# Side-chain swaps in a nanobody against a Bradyrhizobium Myb-like protein

The surface covered by this nanobody was a largely helical patch on a Myb-like domain-containing protein from Bradyrhizobium, where leucine, alanine and methionine side chains lay beside serine and glutamine. All structures described here were modelled and all binding outcomes predicted from them, with nothing measured.

Target sequence: MSANRFKSWTETEERLLVALHESGMDHRLIAIQMRRTEAGIDNRLAVITKRAKRAESVSPASLDSPSPAVRG

Starting nanobody: QVQLVESGGGLVQAGGSLRLSCAASGSIGEIEVMGWYRQAPGKQRDFLAVIFLGGSTQYADSVKGRFTISRDNAKNTAYLQMNSLKVEDTAVYYCAAILLDPLGRVYWGQGTQVTVSS

Predicted starting complex, target first:
């Protein structure tokens, strides 16, 4: 049983995960390397993506802009 | 900042071998991961192999058994030994490096051309 399988993620681990994912490494291989499950890899990437997307939606442009005009 | 310079590419006959090198310079710390990728014309970049600072390796199924990645940590250099080359291995080969610094960036080399003739 891998020591990291059920542990919370540190910032360093998340940065390594994102870098490996963005480089194009297979998630199965990332999971093996980080001693996590493939589902754990996928779930953590989804969490990181959601966190980044929420941060983007709070940008000054989103807060100050009216709704975009609809073009017919 | 890390700069990566690939070398060792060229023209080789099918069945032949090449050894690629990737030297990292300007290191601001240890390079946790060094890896090799390739991109053929009109295709997405493909993962080939990575080697971690502790020596563990992972390979894409398409090259397992034919390609071997290694690294020399004292020289901050990674190597890709490519054996039993096929025409379909023709591509630009890229080195990548990942550091465990706060930036967490993937650094890429400029690429080296490998052309395998029949």
């Amino acid at each position: 049983m891998s020591a990291n399988r059920f542990k919370s993620w540190t910032e360093t681990e998340e940065r390594l995960l994102v870098a490996l994912h963005e480089s194009g490494m297979d998630h199965r291989l990332i999971a093996i390397q980080m001693r996590r499950t493939e589902a754990g890899i996928d779930n953590r990437l989804a969490v990181i993506t959601k966190r980044a997307k929420r941060a983007e939606s709070v940008s000054p442009a989103s807060l100050d802009s009216p709704s975009p005009a609809v073009r017919g | 900042q890390v700069q990566l310079v690939e070398s060792g590419g060229g023209l080789v006959q099918a069945g032949g071998s090449l050894r690629l090198s990737c030297a990292a310079s300007g290191s601001i710390g240890e390079i946790e991961v060094m890896g090799w990728y390739r991109q053929a014309p009109g295709k997405q970049r493909d993962f080939l192999a990575v080697i971690f600072l502790g020596g563990s390796t992972q390979y894409a199924d398409s090259v397992k058994g034919r390609f071997t990645i290694s690294r020399d940590n004292a020289k901050n250099t990674a190597y890709l030994q490519m054996n039993s080359l096929k025409v379909e291995d023709t591509a630009v080969y890229y080195c990548a490096a990942i550091l465990l610094d706060p930036l967490g960036r993937v650094y890429w080399g400029q690429g080296t051309q490998v052309t395998v003739s029949s």

Residues are numbered sequentially along each chain, without an antibody scheme. In the starting complex, the binder's CDR1 residue Val33 rested on target Leu20. In CDR2, Val50, Phe52 and Gln58 covered target Leu20, Met25, Leu29 and Gln33, and both Ser56 and Gln58 hydrogen-bonded to that glutamine. In CDR3, Ile98, Leu100 and Val106 lay along target Thr12, Leu16, Ala19 and Leu20. From the framework, Tyr37 and Trp108 met target Ser23, Phe47 met target Met25 and Leu29, and Asp61 formed a salt bridge with target Arg28.

Each mutant was made from, and compared with, the parent sequence, meaning the best design up to that point.

## D101E

Carrying D101E, the modelled complex appeared more stable than that of the parent sequence. Asp101 in CDR3 had grazed target Arg15, whereas the longer Glu101 made no lasting target contact. Binder Val106 gained packing against target Ser23, so the benefit may have been indirect. The swap was kept.

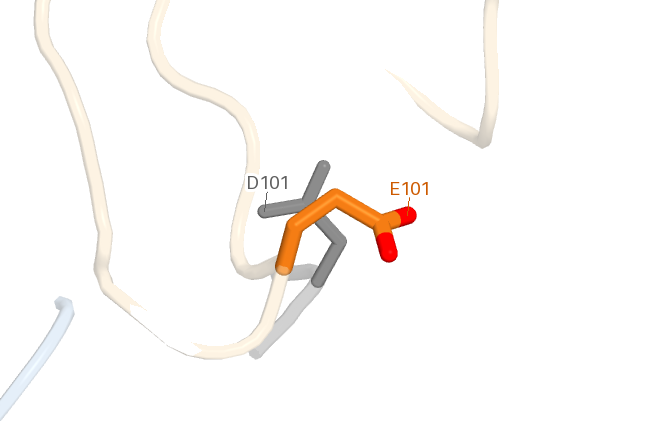
D101E, with the old side chain gray and the new one orange; target residues, blue in these close-ups, are too distant to appear here. The close-ups each come from a single predicted structure, whose polar contacts are dashed; the description keeps to bonds found in a majority of the models.

## F52N and Q58W

Under F52N and Q58W, the interface was predicted to become much weaker. Binder Phe52 had touched target Leu16, Leu20 and Gln33, while binder Gln58 lay against target Met25 and hydrogen-bonded to Gln33. The mutant could not be placed reliably on the target. Losing the phenyl ring or adding a bulky indole could each have been responsible, and neither swap was kept.

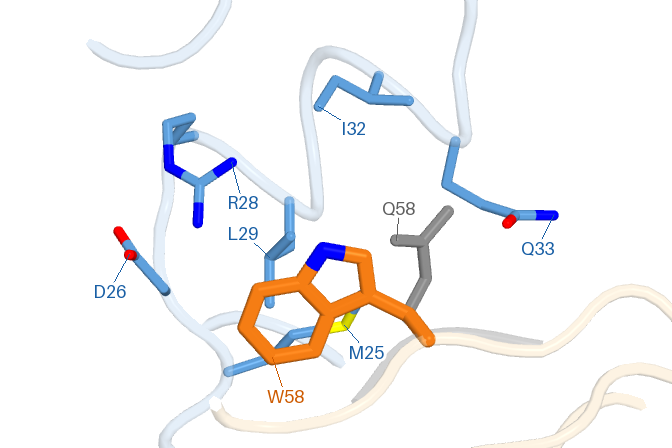
Q58W overlaid on the parent pose, near target Met25, Leu29, Ile32 and Gln33.

## E32A and S56T

With E32A and S56T, the computed complex seemed far more loosely bound, and its arrangement was uncertain. Binder Glu32 had only brushed target Leu16, and binder Ser56 had hydrogen-bonded to target Gln33. Threonine retains a hydroxyl but adds a methyl group that might have disturbed this bond, although its effect could not be separated from the lost CDR1 charge. Both swaps were dropped.

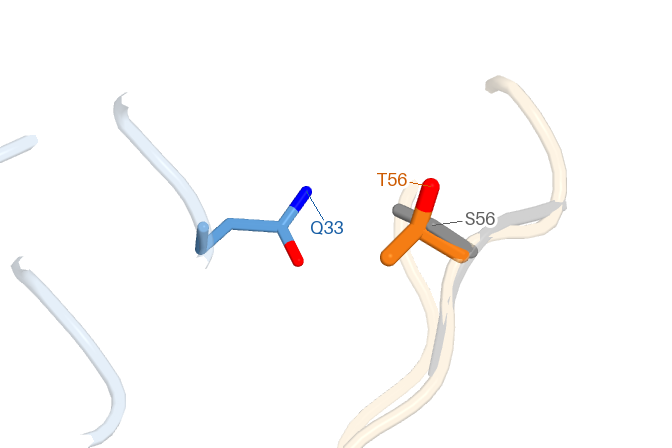
S56T overlaid on the parent pose, beside target Gln33.

## E30S and P102D

The model indicated that E30S and P102D strengthened the interface. Neither position, in CDR1 and CDR3 respectively, held a steady target contact before or after. Binder Ile98 newly reached target Leu16, suggesting that CDR3 had settled differently, but neither swap could be credited alone. Both joined D101E in the parent sequence.

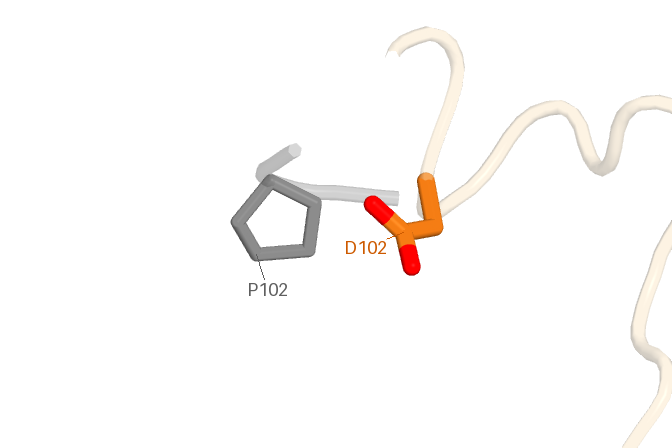
P102D, with the earlier binder overlaid on the new pose and no target residue near enough to draw.

## S56L and I98W

The predicted interface for S56L and I98W was far worse than that of the parent sequence, with no dependable binding mode. Binder Ile98 had fitted against target Leu16, Ala19 and Leu20, where tryptophan may have been too large. Leucine at binder position 56 also lacked the hydroxyl that had bonded to target Gln33. Either could have mattered, and the pair was discarded.

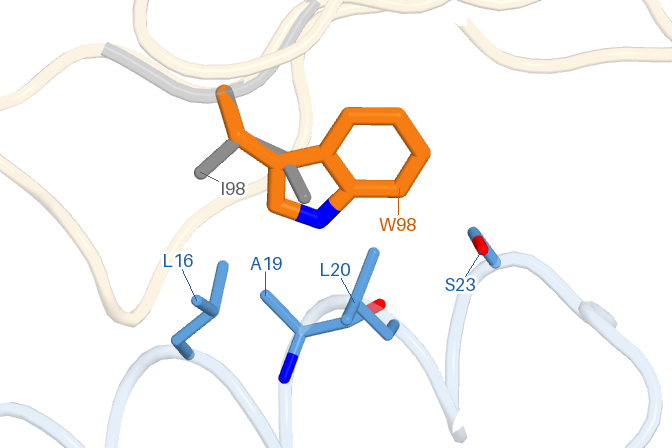
I98W overlaid on the parent pose, among target Leu16, Ala19, Leu20 and Ser23.

## I98N

Carrying I98N, the modelled complex appeared far less stable, and the binder found no convincing position. Asparagine is close to isoleucine in size, but its polar amide is costly to bury against target Leu16, Ala19 and Leu20. This single swap suggested that the site needed a nonpolar partner, and binder Ile98 stayed.

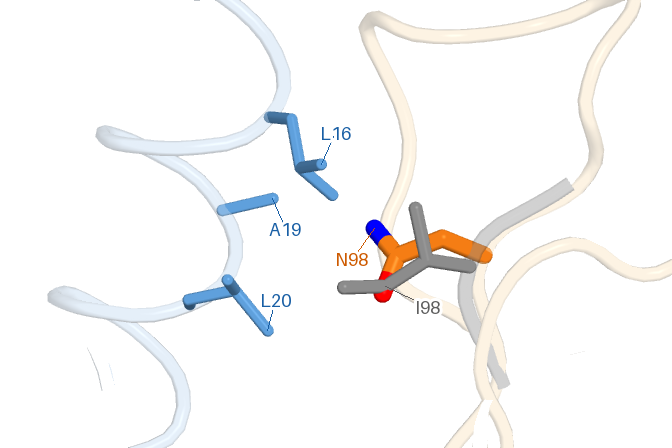
I98N overlaid on the parent pose, facing target Leu16, Ala19 and Leu20.

## E32D and V106P

Under E32D and V106P, the interface was expected to weaken sharply, and no trustworthy complex emerged. Binder Glu32 had no persistent contact in this parent, while binder Val106 rested on target Ala19 and Ser23. Proline restricts the backbone and removes its amide hydrogen, which may have distorted CDR3, though the shortened acid could also have contributed. Neither swap was retained.

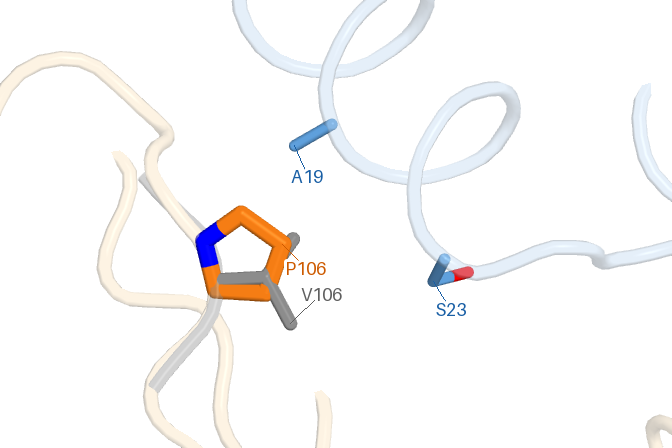
V106P overlaid on the parent pose, next to target Ala19 and Ser23.

## F52Y

With F52Y, the predicted complex seemed much more loosely bound, and its geometry was unresolved. Binder Phe52 had nestled against target Leu20 and Gln33. Tyrosine adds only a hydroxyl, so the ring tip probably lacked either room or a hydrogen-bonding partner for it. Phenylalanine remained.

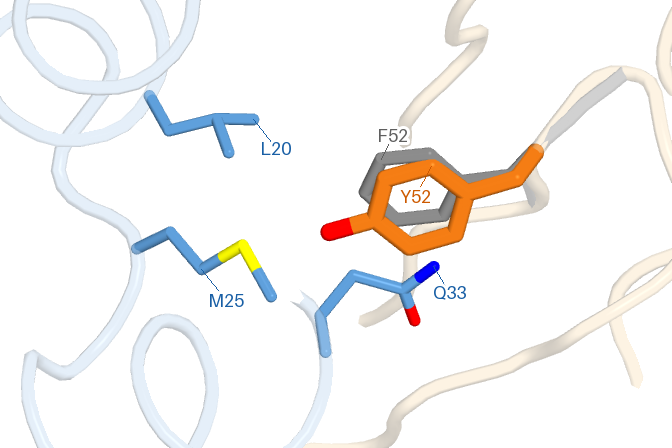
F52Y overlaid on the parent pose, with target Leu20, Met25 and Gln33.

## V106N

According to the model, V106N left the interface about as strong as before. Binder Val106 had touched target Ala19 and Ser23; asparagine kept the Ala19 packing and hydrogen-bonded to that residue's backbone. Elsewhere, binder Tyr37 lost contact with target Gly24, and binder Gln58 with target Leu29. The gain and losses may have cancelled, and the swap was not adopted.

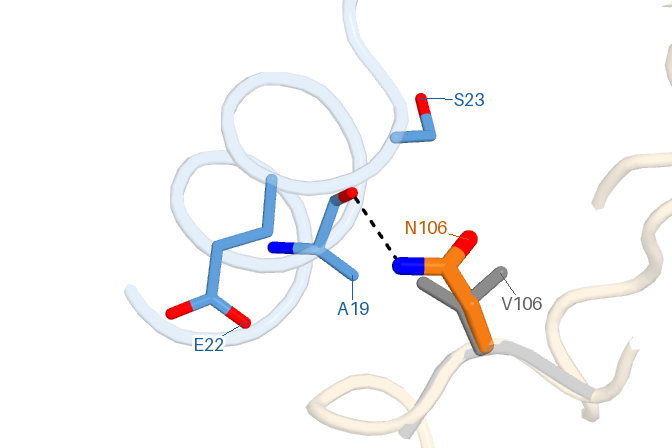
V106N, with the earlier binder overlaid on the new pose, near target Ala19, Glu22 and Ser23.

## G104L and V106H

For G104L and V106H, the computed interface was far poorer than that of the parent sequence, and the binder's placement was doubtful. Binder Gly104 had skimmed target Arg15 and Ala19, close to where binder Val106 met target Ala19 and Ser23. Both swaps added bulk beside this helix, and either might have crowded it. Both were set aside.

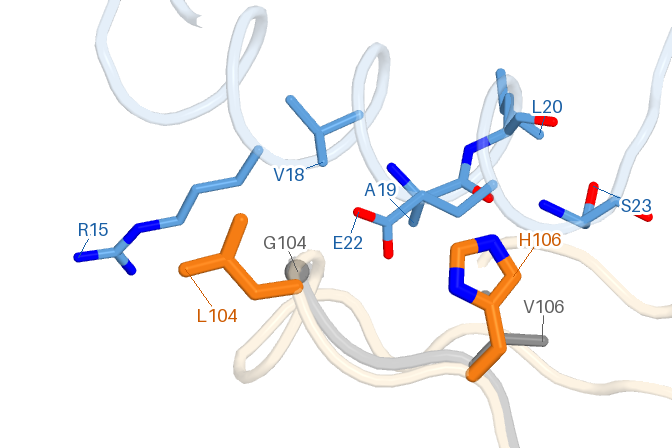
G104L and V106H overlaid on the parent pose, along target Arg15, Val18, Ala19, Glu22 and Ser23.

## F52A

Carrying F52A, the modelled complex appeared much less stable and had no well-defined arrangement. Alanine removed the ring that had covered target Leu20 and Gln33, probably leaving a gap that a methyl group could not fill. The parent sequence was unchanged.

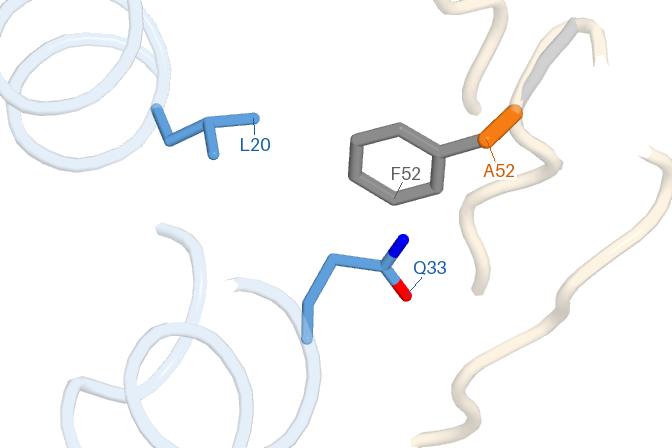
F52A overlaid on the parent pose, opposite target Leu20 and Gln33.

## Y59M

Under Y59M, the interface was predicted to become neither appreciably stronger nor weaker. Tyrosine and methionine at this CDR2 position each made only glancing contact with target Leu29, consistent with a peripheral role. Binder Tyr59 was retained.

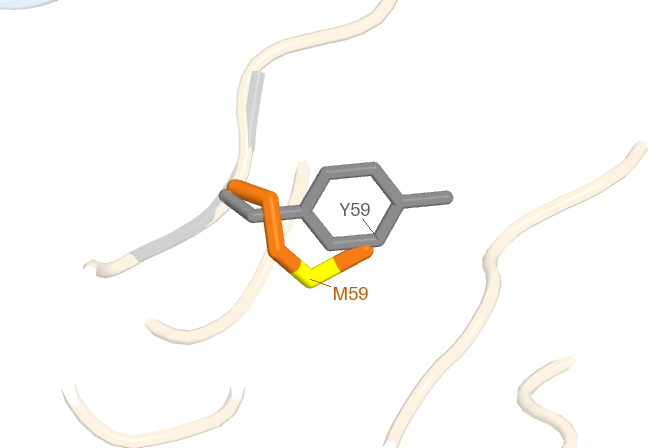
Y59M, with the earlier binder overlaid on the new pose and no target residue within drawing range.

## F52W

With F52W, the computed complex seemed far more loosely bound. Tryptophan still lay against target Leu20 and Gln33, but other contacts shifted. Binder Gln58 exchanged its hydrogen bond to target Gln33 for one to the backbone of target Leu29, binder Val33 lost target Leu20, and binder Leu103 lost target Arg15. The larger ring apparently fitted only at the expense of the surrounding interface, and it was rejected.

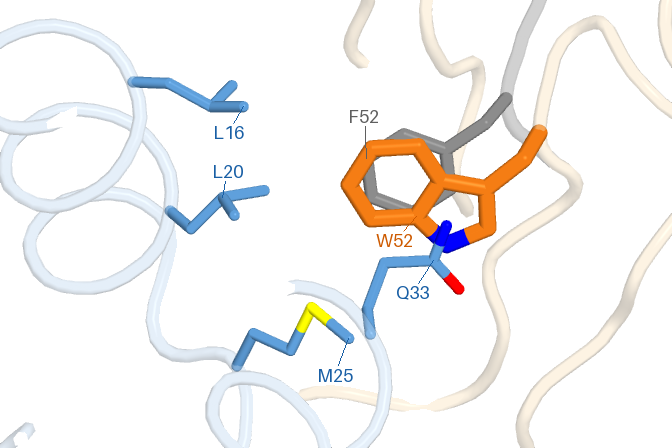
F52W among target Leu16, Leu20, Met25 and Gln33.

## Q58Y

The model indicated that Q58Y strengthened the interface. Binder Gln58 had touched target Met25 and Leu29 and hydrogen-bonded to Gln33. Tyrosine preserved these interactions and extended the packing to target Ile32 and Gln33, while binder Phe52 gained target Met25. The broader nonpolar coverage apparently outweighed the loss of binder Ser56's hydrogen bond to target Gln33 and binder Asp61's salt bridge to target Arg28. The swap was carried forward.

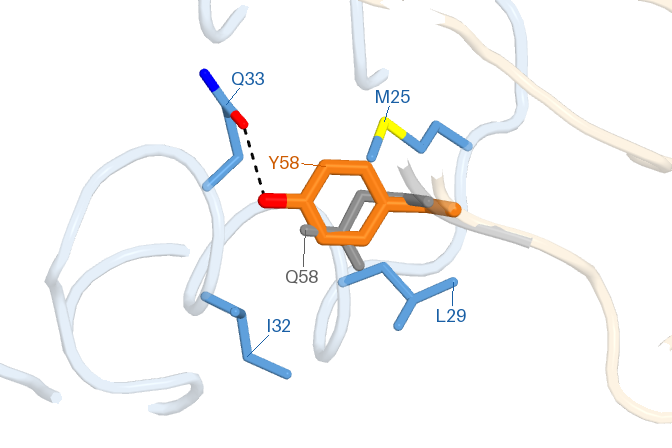
Q58Y against target Met25, Leu29, Ile32 and Gln33.

## R105K

The predicted interface for R105K was roughly equal to that of the parent sequence. Arginine and lysine at this CDR3 position both carry a positive charge, and both merely grazed target Ala19, so little changed at the surface. Arginine stayed.

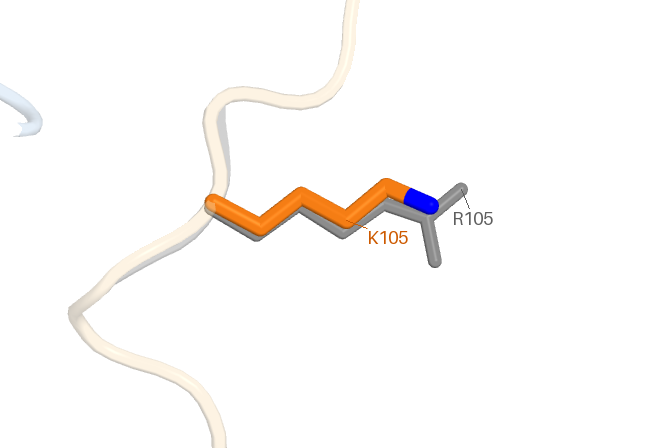
R105K, with no target residue close enough to show.

## G104L

Carrying G104L alone, the modelled complex appeared far less stable, with no credible binding orientation. Binder Gly104 had passed lightly over target Arg15 and Ala19. Leucine may have collided with that helix or disfavored a loop conformation accessible to glycine. The swap was dropped, and its effect could have accounted for the earlier result with V106H.

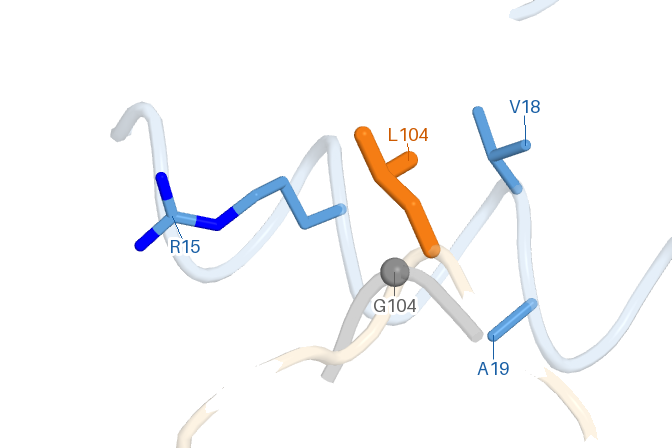
G104L beside target Arg15, Val18 and Ala19.

## F52T and Y58D

Under F52T and Y58D, the interface was expected to become much weaker, and the mutant's contacts could not be assigned. The two binder rings had together covered target Leu20, Met25, Leu29, Ile32 and Gln33. Small polar replacements, one of them charged, probably suited this mostly nonpolar patch poorly. Their separate effects were unknown, and neither was kept.

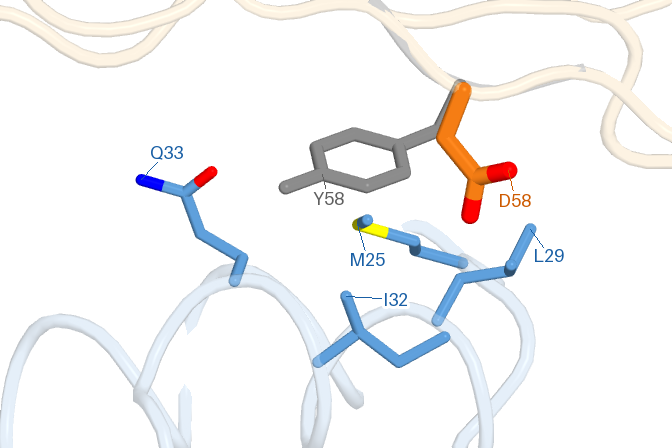
Y58D overlaid on the parent pose, near target Met25, Leu29, Ile32 and Gln33.

## G104Y

With G104Y, the predicted complex seemed far more loosely bound and lacked a reliable structure. Like leucine, tyrosine introduced a large side chain where the binder had skirted target Arg15 and Ala19, again suggesting limited space or a need for glycine's backbone freedom. Glycine was retained.

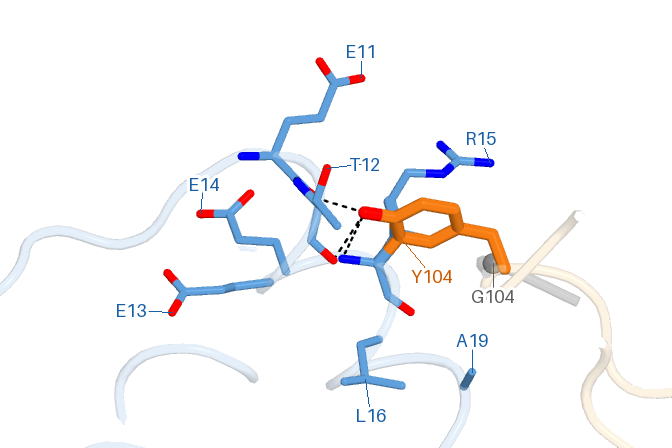
G104Y alongside target residues including Thr12, Arg15, Leu16 and Ala19.

## L103Y

In the model, L103Y greatly weakened the interface and left the binder's position uncertain. Leu103 in CDR3 had leaned on target Leu16. A longer, rigid ring with a polar tip may have been unable to reproduce this aliphatic fit, and the swap was discarded.

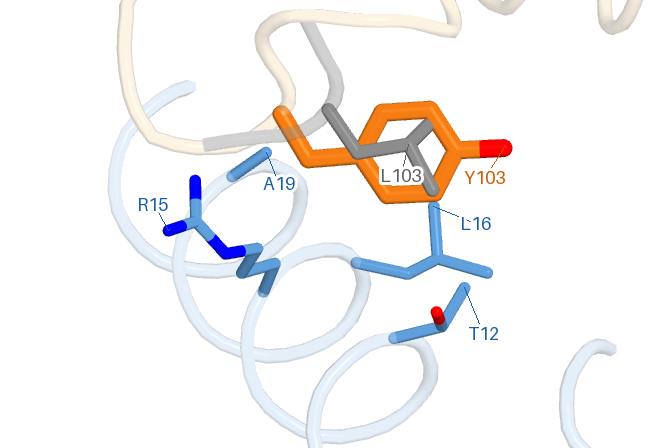
L103Y near target Thr12, Arg15, Leu16 and Ala19.

## The design carrying E30S, Q58Y, D101E and P102D

The best design overall combined E30S, Q58Y, D101E and P102D. It was predicted to bind far better than the starting nanobody, and its interface was modelled with confidence.

Final sequence: QVQLVESGGGLVQAGGSLRLSCAASGSIGSIEVMGWYRQAPGKQRDFLAVIFLGGSTYYADSVKGRFTISRDNAKNTAYLQMNSLKVEDTAVYYCAAILLEDLGRVYWGQGTQVTVSS

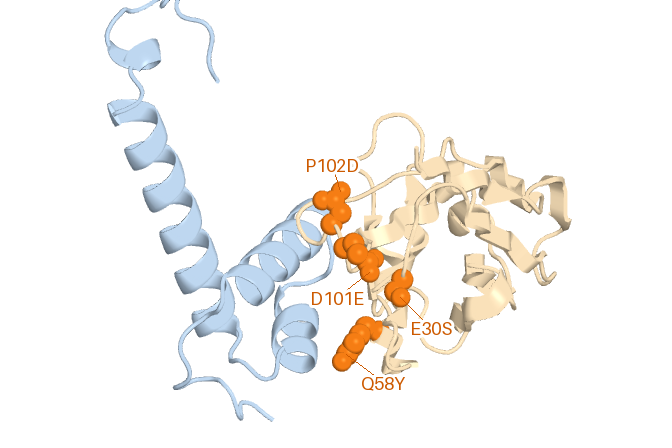
The whole final complex, with the target pale blue, the binder pale orange and the side chains changed by E30S, Q58Y, D101E and P102D as orange spheres.

The predictions favored closely fitted nonpolar side chains, with hydroxyl groups where the target offered polar partners. At binder position 52 they favored phenylalanine, against target Leu20, Met25 and Gln33. At binder position 58 they favored tyrosine, which spanned target Met25, Leu29 and Ile32 while hydrogen-bonding to Gln33. In CDR3, aliphatic Ile98 and Leu103 suited the target's Leu16, Ala19 and Leu20 patch, and position 106 accepted valine or asparagine. Binder Val33, Tyr37, Phe47, Val50 and Trp108 completed the interface, with Tyr37 hydrogen-bonding to target Ser23, but were never varied.

The predictions argued against shrinking or enlarging binder Phe52, putting a polar amide at position 98 or tyrosine at 103, and replacing Gly104 with a bulky residue. They tolerated the swaps tried at peripheral binder positions 59 and 105. They also favored D101E and the E30S and P102D pair, although these residues made no steady contact that would explain the gain.